# Nanobody replacements against an enoyl-CoA hydratase/isomerase family protein

The target was an enoyl-CoA hydratase/isomerase family protein from Chloroflexota.

Target sequence: MTTDKLLLTMDKDGIATITFNRPERRNALDTEAMVAFAEAVVALTTVERLRAVIVTGAGTTAFCSGADLHDMSQRPTEGDAAEMVTRMGMALLALERLPVPVIAAINGYALGGGSEIALACDLRIVDEAAQFGLVHLRRGLIPGWGGGNGCCGWSATRRR

Starting nanobody, numbered sequentially along the chain: QVQLQESGGGLVQAGGSLRLSCAASGRTSSLGTMGWFRQAPGKEREFVAAVNFYDGSTYYADSVKGRFTISRDNAKNTVFLQMNSLKPEDTAVYYCAGAPYILEDMGDYLFDYWGKGTQVTVSS

The predicted pose of the binder on its target:
Amino acid sequence: MTTDKLLLTMDKDGIATITFNRPERRNALDTEAMVAFAEAVVALTTVERLRAVIVTGAGTTAFCSGADLHDMSQRPTEGDAAEMVTRMGMALLALERLPVPVIAAINGYALGGGSEIALACDLRIVDEAAQFGLVHLRRGLIPGWGGGNGCCGWSATRRR
Amino acid sequence: QVQLQESGGGLVQAGGSLRLSCAASGRTSSLGTMGWFRQAPGKEREFVAAVNFYDGSTYYADSVKGRFTISRDNAKNTVFLQMNSLKPEDTAVYYCAGAPYILEDMGDYLFDYWGKGTQVTVSS
Repeated sequence: MTTDKLLLTMDKDGIATITFNRPERRNALDTEAMVAFAEAVVALTTVERLRAVIVTGAGTTAFCSGADLHDMSQRPTEGDAAEMVTRMGMALLALERLPVPVIAAINGYALGGGSEIALACDLRIVDEAAQFGLVHLRRGLIPGWGGGNGCCGWSATRRR
Repeated sequence: QVQLQESGGGLVQAGGSLRLSCAASGRTSSLGTMGWFRQAPGKEREFVAAVNFYDGSTYYADSVKGRFTISRDNAKNTVFLQMNSLKPEDTAVYYCAGAPYILEDMGDYLFDYWGKGTQVTVSS
């Protein structure tokens, strides 16, 4: 699924960049962008010349603010939401398992599922202007273990 | 995995036109770039044209600018190469190529998916 909400680029040196591209929505991921992210990571597993991966957000305000809350409220069933949580969890595992360095270039806020994505990278490089984006500035909004394995976040993919 | 299938090759007189098609199948939702390369006997494979799936930008080798047009059918993941004002020098096997990413350079080593090629022969 090709979308302008998520970009995958490759330079001549084998450095791929995944860019969350909804700067007007703080790079929140709706369903379409989540699918695109998962597919981009899978595609990279087959790239023989891959040397490194950079994950970043477009613009200067946010790296990724997590799931698009408006999109989540429009989902018709719990099964649809569970499918998205599973897809993102599998994508983050695949990202962690890539045989090259994966670098989060933190250009702004990383909240909710966005902080989970940043934590799945091998390294995190924070733009000086973006230092507030990694700090949980709002009380009680982001659990202290990187995305709320018990209740919130994409890493919580187990069926019960 | 993406499979690419070319069609539309053949024999044409100099000055004529030909349209090549490349249909992508399989895991096509991750395609970011598709394009065309060609290889004449005894020569290295060379870039012809490509289209960026993100914004539709097109790229052409200097040798074909103004004569060839690359286009895309978004609904079918099919890319076309319209070749006008053909010259005997355009005789080659034309290969469709694809990559899951947007490319900043059009080196053949950066493309991951390749078709089997279709022969284009331009007679004088």

All structures and binding effects described here were predicted rather than measured, and experiments might show otherwise.

## Y54L+P100Y

With Y54L+P100Y, the starting design was predicted to be the better binder by far, and it remained the template for further mutants. Y54 in CDR2 had rested against target D4 and L7, and P100 in CDR3 against target A43. The mutant could not be placed reliably on the target, and neither replacement could be singled out as the cause.

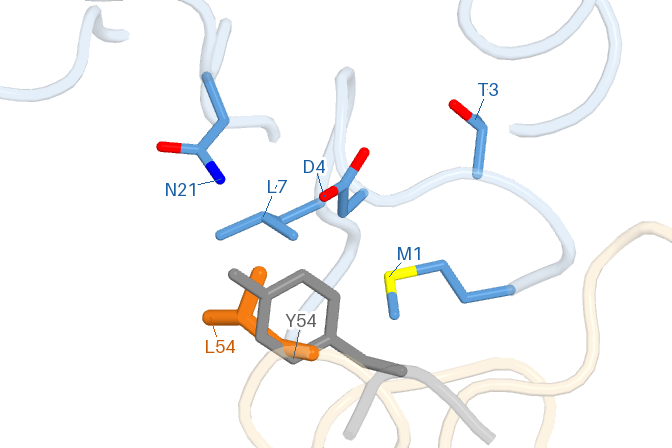
Y54L near target D4, L7 and N21, with the old side chain in gray, the new one in orange and target residues in blue. These views use one predicted model apiece and draw its polar contacts as dashes; the text counts only contacts that most of the models share.

## L103Y+D105W

As for L103Y+D105W, the nanobody ended up binding far worse in the prediction. In the template, L103 had contacted target M10, while D105 lay against target K12. No dependable complex emerged for the mutant. Two bulky rings may have crowded this stretch, or losing the negative charge beside the lysine may have mattered.

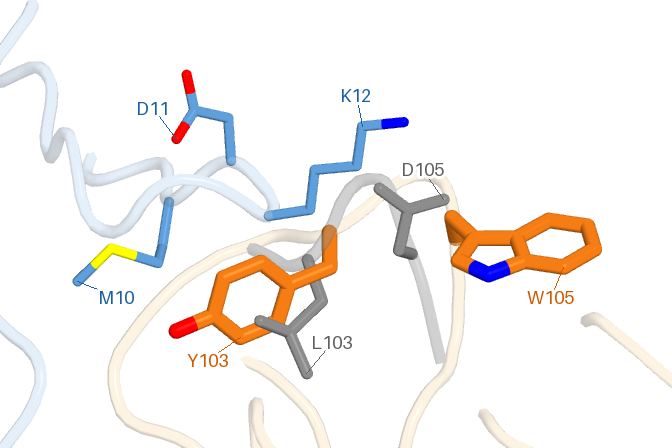
L103Y+D105W laid onto the template's pose, with target M10, D11 and K12.

## Y101W+I102S+E104D

Computed binding strength for Y101W+I102S+E104D was far lower than for the template. Y101 had sat among target L8, T9, M10 and V47. I102 had touched target T9 and formed backbone hydrogen bonds with target L8 and M10, as paired strands do, while E104 only grazed target M10 and D11. The mutant's placement was uncertain, so disruption of this central segment was only a plausible explanation.

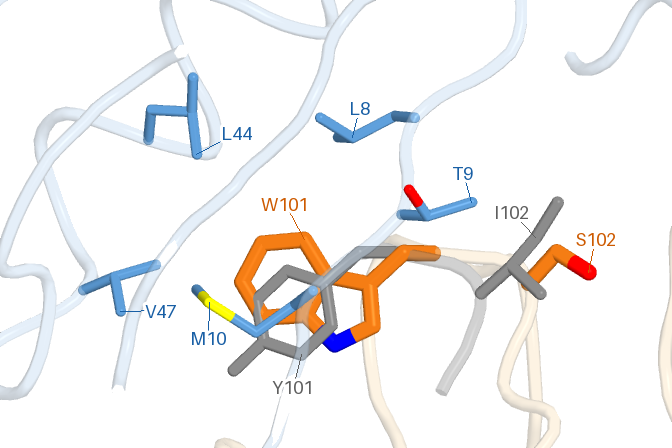
Y101W+I102S beside target L8, T9, M10, L44 and V47.

## G32A+L110W

Once G32A+L110W was made, the template was predicted to be far outperformed, and this mutant took its place. L110 had leaned on target K12, whereas W110 spread across target M10, G14, V47 and R49, a surface that probably suited the broad indole ring. In CDR1, A32 made a backbone hydrogen bond to target T2, where glycine had held no lasting contact. Binder I102 also gained target L7, while Y101 lost target T9.

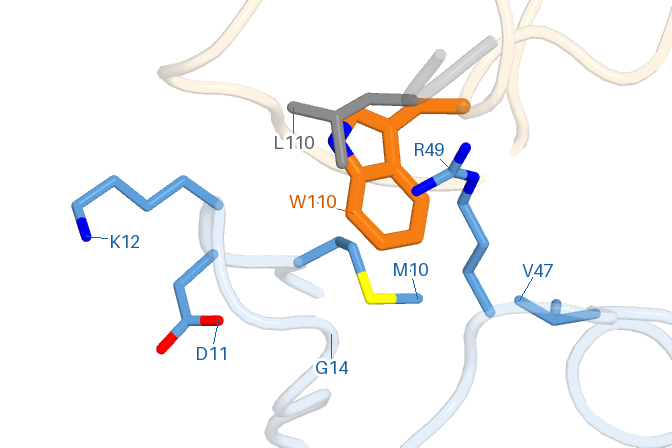
L110W among target M10, K12, G14, V47 and R49.

## Y54K

With Y54K, the nanobody was expected to bind worse, and the template was kept. The tyrosine had contacted target D4 and L7 and hydrogen-bonded to target N21. Lysine retained only target L7, which binder I102 no longer reached. A positive charge near the target's aspartate apparently did not make up for the ring and its hydroxyl.

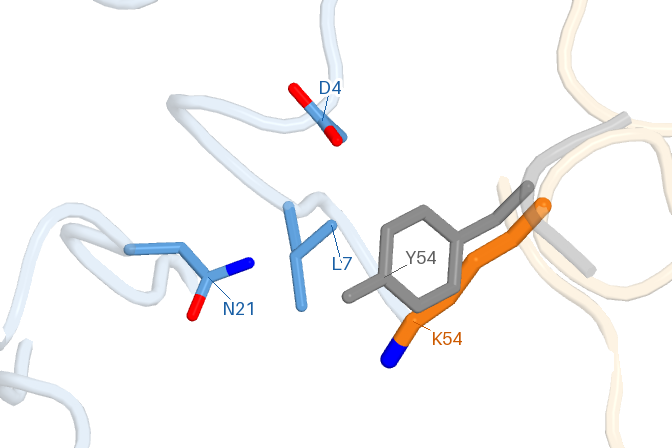
Y54K beside target D4, L7 and N21.

## Y54L+I102Y

Modelled binding for Y54L+I102Y was weaker than for the template. L54 kept target L7 but lost target D4 and the hydrogen bond to target N21. Y102 preserved the isoleucine's backbone pairing and its contacts with target L7 and T9. The visible losses thus lay at position 54, although a cost from the larger side chain at 102 could not be excluded.

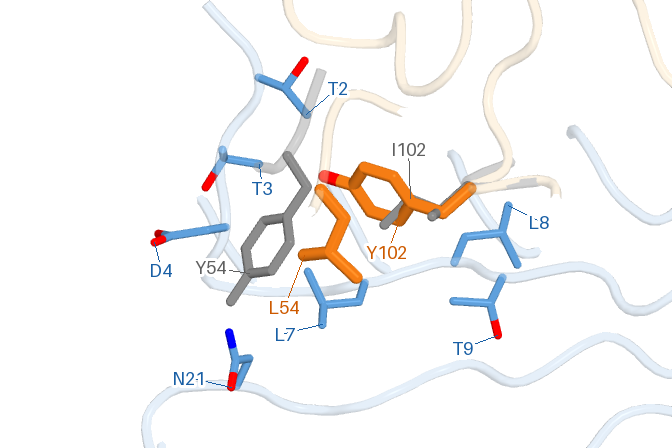
Y54L+I102Y with target D4, L7, L8, T9 and N21.

## S29R+Y101P+L103M

Set against S29R+Y101P+L103M, the template remained much the better predicted binder. S29 had shared a backbone hydrogen bond with target T2, Y101 had contacted target L8, M10 and V47, and L103 had also met that methionine. The mutant had no well-defined binding mode. Proline, which restricts the backbone, might have disturbed the adjacent strand pairing, but it was not tested alone.

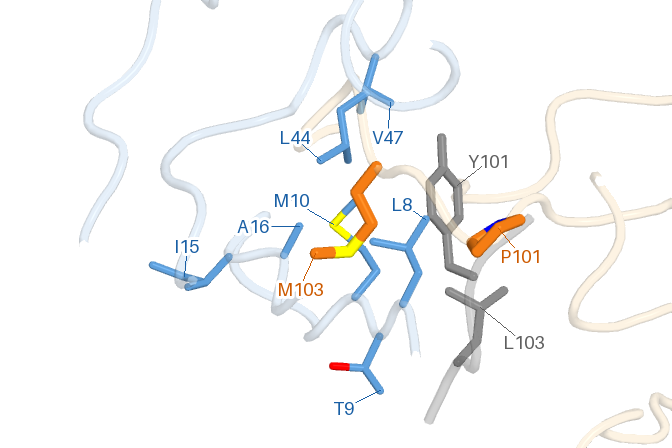
Y101P+L103M laid onto the template's pose, with target L8, M10, L44 and V47.

## Y101F

As for Y101F, the nanobody came out binding better in the model, and the replacement was carried forward. F101 kept the tyrosine's contacts with target L8, M10 and V47 and added target L44. Only a hydroxyl had been removed, which suggested that this hydrophobic pocket between strand and helix preferred a ring without a polar tip.

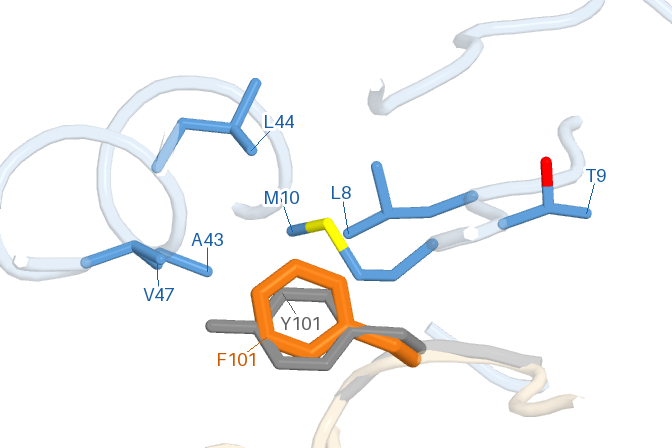
Y101F among target L8, M10, L44 and V47.

## F53Q+Y54L+Y109W

Predicted binding strength for F53Q+Y54L+Y109W seemed level with the template, which was retained. Position 53 made no persistent contact before or after, and W109 lay against target R49 as the tyrosine had. L54 kept target D4, but both it and I102 lost target L7. Leucine at 54 was therefore tolerable in this combination, though the contacts did not explain why.

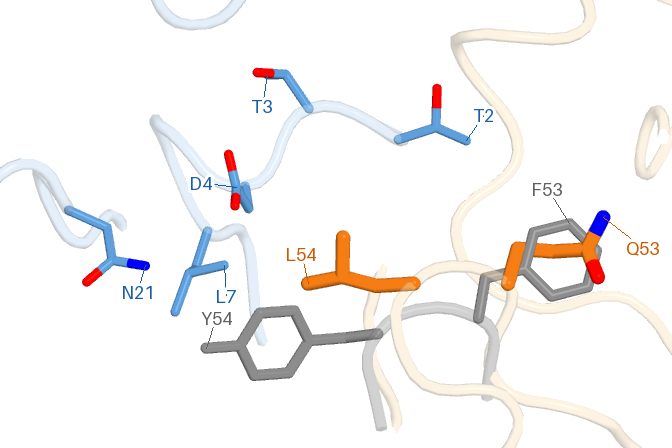
F53Q+Y54L near target D4, L7 and N21.

## L103W

When L103W was introduced, the template was computed to be the far better binder. Leucine had rested against target M10, whereas the tryptophan mutant found no convincing position on the target. Together with the earlier mutant containing L103Y, this single replacement suggested little room for a large aromatic ring here.

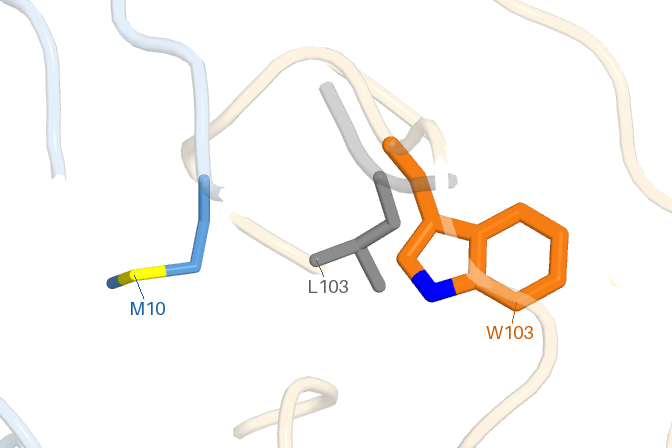
L103W beside target M10.

## F101Y+E104F+D105Q

With F101Y+E104F+D105Q, predicted binding ended up far worse. Y101 gave up target L44, touched target T9 and hydrogen-bonded to target R49. F104 met target T9, where glutamate had only brushed target M10, and Q105 loosened the contact with target K12. Binder W110 traded target V47 for K12. New hydrogen bonds from binder S29 to target E39 and from the Y109 backbone to target R49 did not rescue the mutant, perhaps because nonpolar packing and the charge at 105 mattered more.

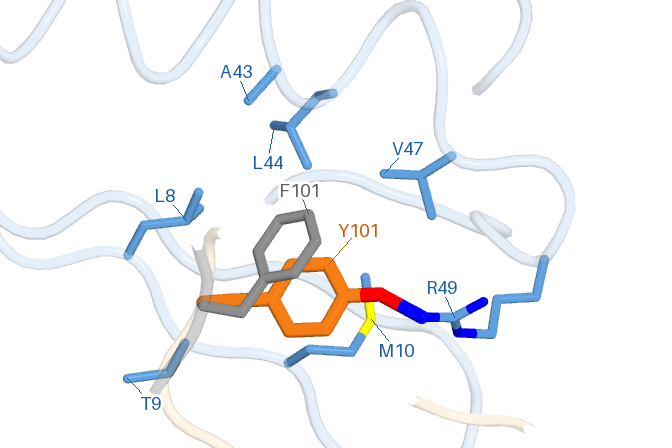
F101Y with target L8, T9, M10, L44, V47 and R49.

## S29F+F101V+D105E

Computed affinity for S29F+F101V+D105E was about equal to that of the template, which stayed. S29 had only skimmed target M1, T2 and E39, but F29 lay along the target helix at E39, V42, A43 and T46. V101 kept target L8 and M10 while losing L44 and V47, and E105 maintained the contact with target K12.

Elsewhere, binder S30 and P100 gained target M1 and V47, respectively, while I102, L103 and W110 lost target L7, M10 and V47. Gains on the helix may have offset a less well filled pocket.

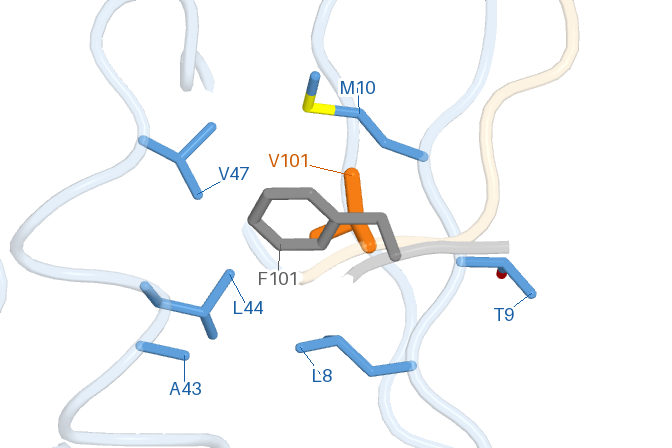
F101V among target L8, M10, L44 and V47.

## Y54R+I102D+D112A

After Y54R+I102D+D112A, the template was still predicted to bind far better. R54 scarcely reached target D4 and L7, the tyrosine's partners. D102 kept the backbone hydrogen bonds and target T9 but lost target L7, and position 112 had no stable contact in either form. Backbone pairing alone was apparently insufficient, and the target's leucine was probably ill served by two charged neighbors.

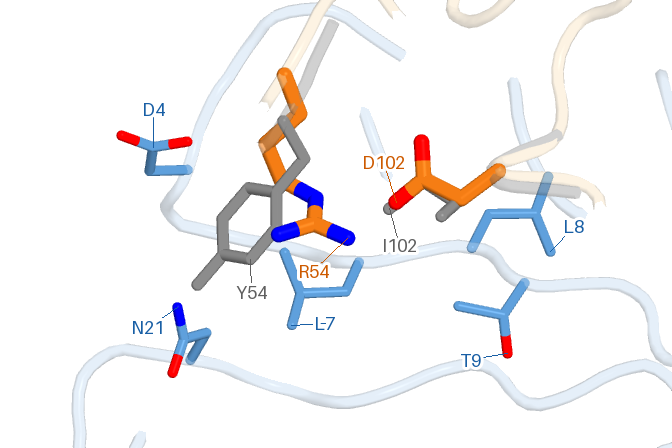
Y54R+I102D with target D4, L7, L8 and T9.

## S29F+W110L

As for S29F+W110L, the nanobody was modelled as binding worse. F29 again exchanged serine's glancing contacts for the target helix. L110, however, replaced the tryptophan's packing against target M10, G14, V47 and R49 with a contact to target K12 and a backbone hydrogen bond to target R49.

The binder shifted: S30 gained target M1 and F101 gained target T9, but I102 lost its hydrogen bond to target M10, L103 left that residue, and D105 left target K12. Since F29 had been tolerated earlier, removing tryptophan was the likelier cause.

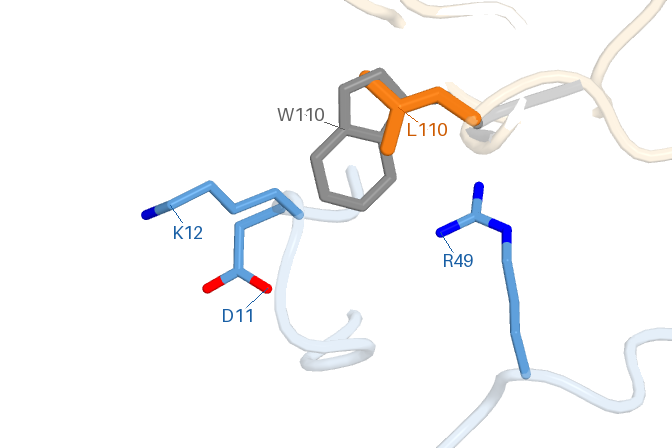
W110L with the old binder laid onto the new pose, beside target D11, K12 and R49.

## S30V+L31I+A99S

Predicted binding strength for S30V+L31I+A99S was higher than for the template, and all three replacements were adopted. S30 had made no sustained contact, whereas V30 formed a backbone hydrogen bond with target M1 and lay against target E39. I31, like the leucine before it, only brushed the target's N-terminus, and position 99 stayed without a steady partner. The contacts pointed to V30, but no mutant isolated it.

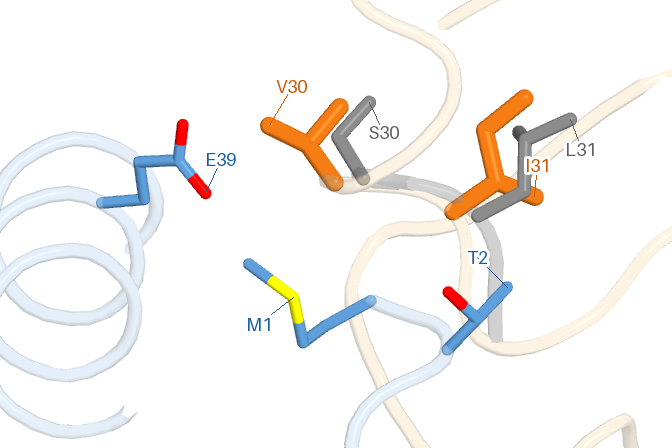
S30V+L31I beside target M1, T2 and E39.

## I102F+E104D

With I102F+E104D in place, the template was expected to be the better binder by a wide margin. I102 had contacted target L7 and T9 while pairing with the target strand, and E104 had rested against target D11. The mutant yielded no trustworthy complex. Losing a β-branched residue suited to strands, or shortening the acidic side chain, could have contributed.

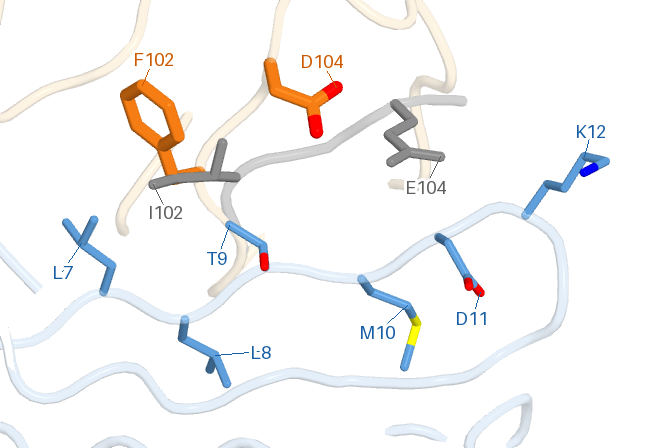
I102F+E104D along target L7 through K12.

## What the predictions favored

The best design carried S30V+L31I+G32A+A99S+Y101F+L110W. It had a confidently modelled interface and was predicted to bind far better than the start.

Final sequence: QVQLQESGGGLVQAGGSLRLSCAASGRTSVIATMGWFRQAPGKEREFVAAVNFYDGSTYYADSVKGRFTISRDNAKNTVFLQMNSLKPEDTAVYYCAGSPFILEDMGDYWFDYWGKGTQVTVSS

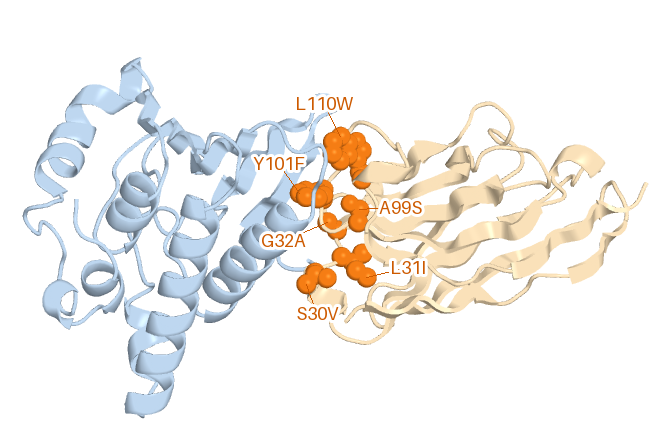
The whole final complex, with the target in pale blue, the binder in pale orange and side chains that differ from the start as orange spheres.

The predictions favored a CDR3 that paired its backbone with target L8 and M10 and covered the surrounding nonpolar surface. Phenylalanine at 101 filled the pocket reaching target L44, isoleucine at 102 covered target L7 and T9, and tryptophan at 110 spanned target M10, G14, V47 and R49. Leucine suited position 103, and an acidic residue at 105 appeared to suit target K12.

At the edges, the favored design placed Y54 against target D4, L7 and N21, P100 against target A43, and Y109 against target R49. Its CDR1 backbone bonded to target M1 and T2, while target E39 met binder V30 and formed a salt bridge with binder R27.

Single replacements argued against tryptophan at 103, lysine at 54 and a ring hydroxyl at 101. Every mutant that altered I102 or E104, or removed the charge at 105, was also predicted to bind worse, although each carried other replacements. Extra peripheral contacts brought no predicted net gain when the central hydrophobic packing was weakened.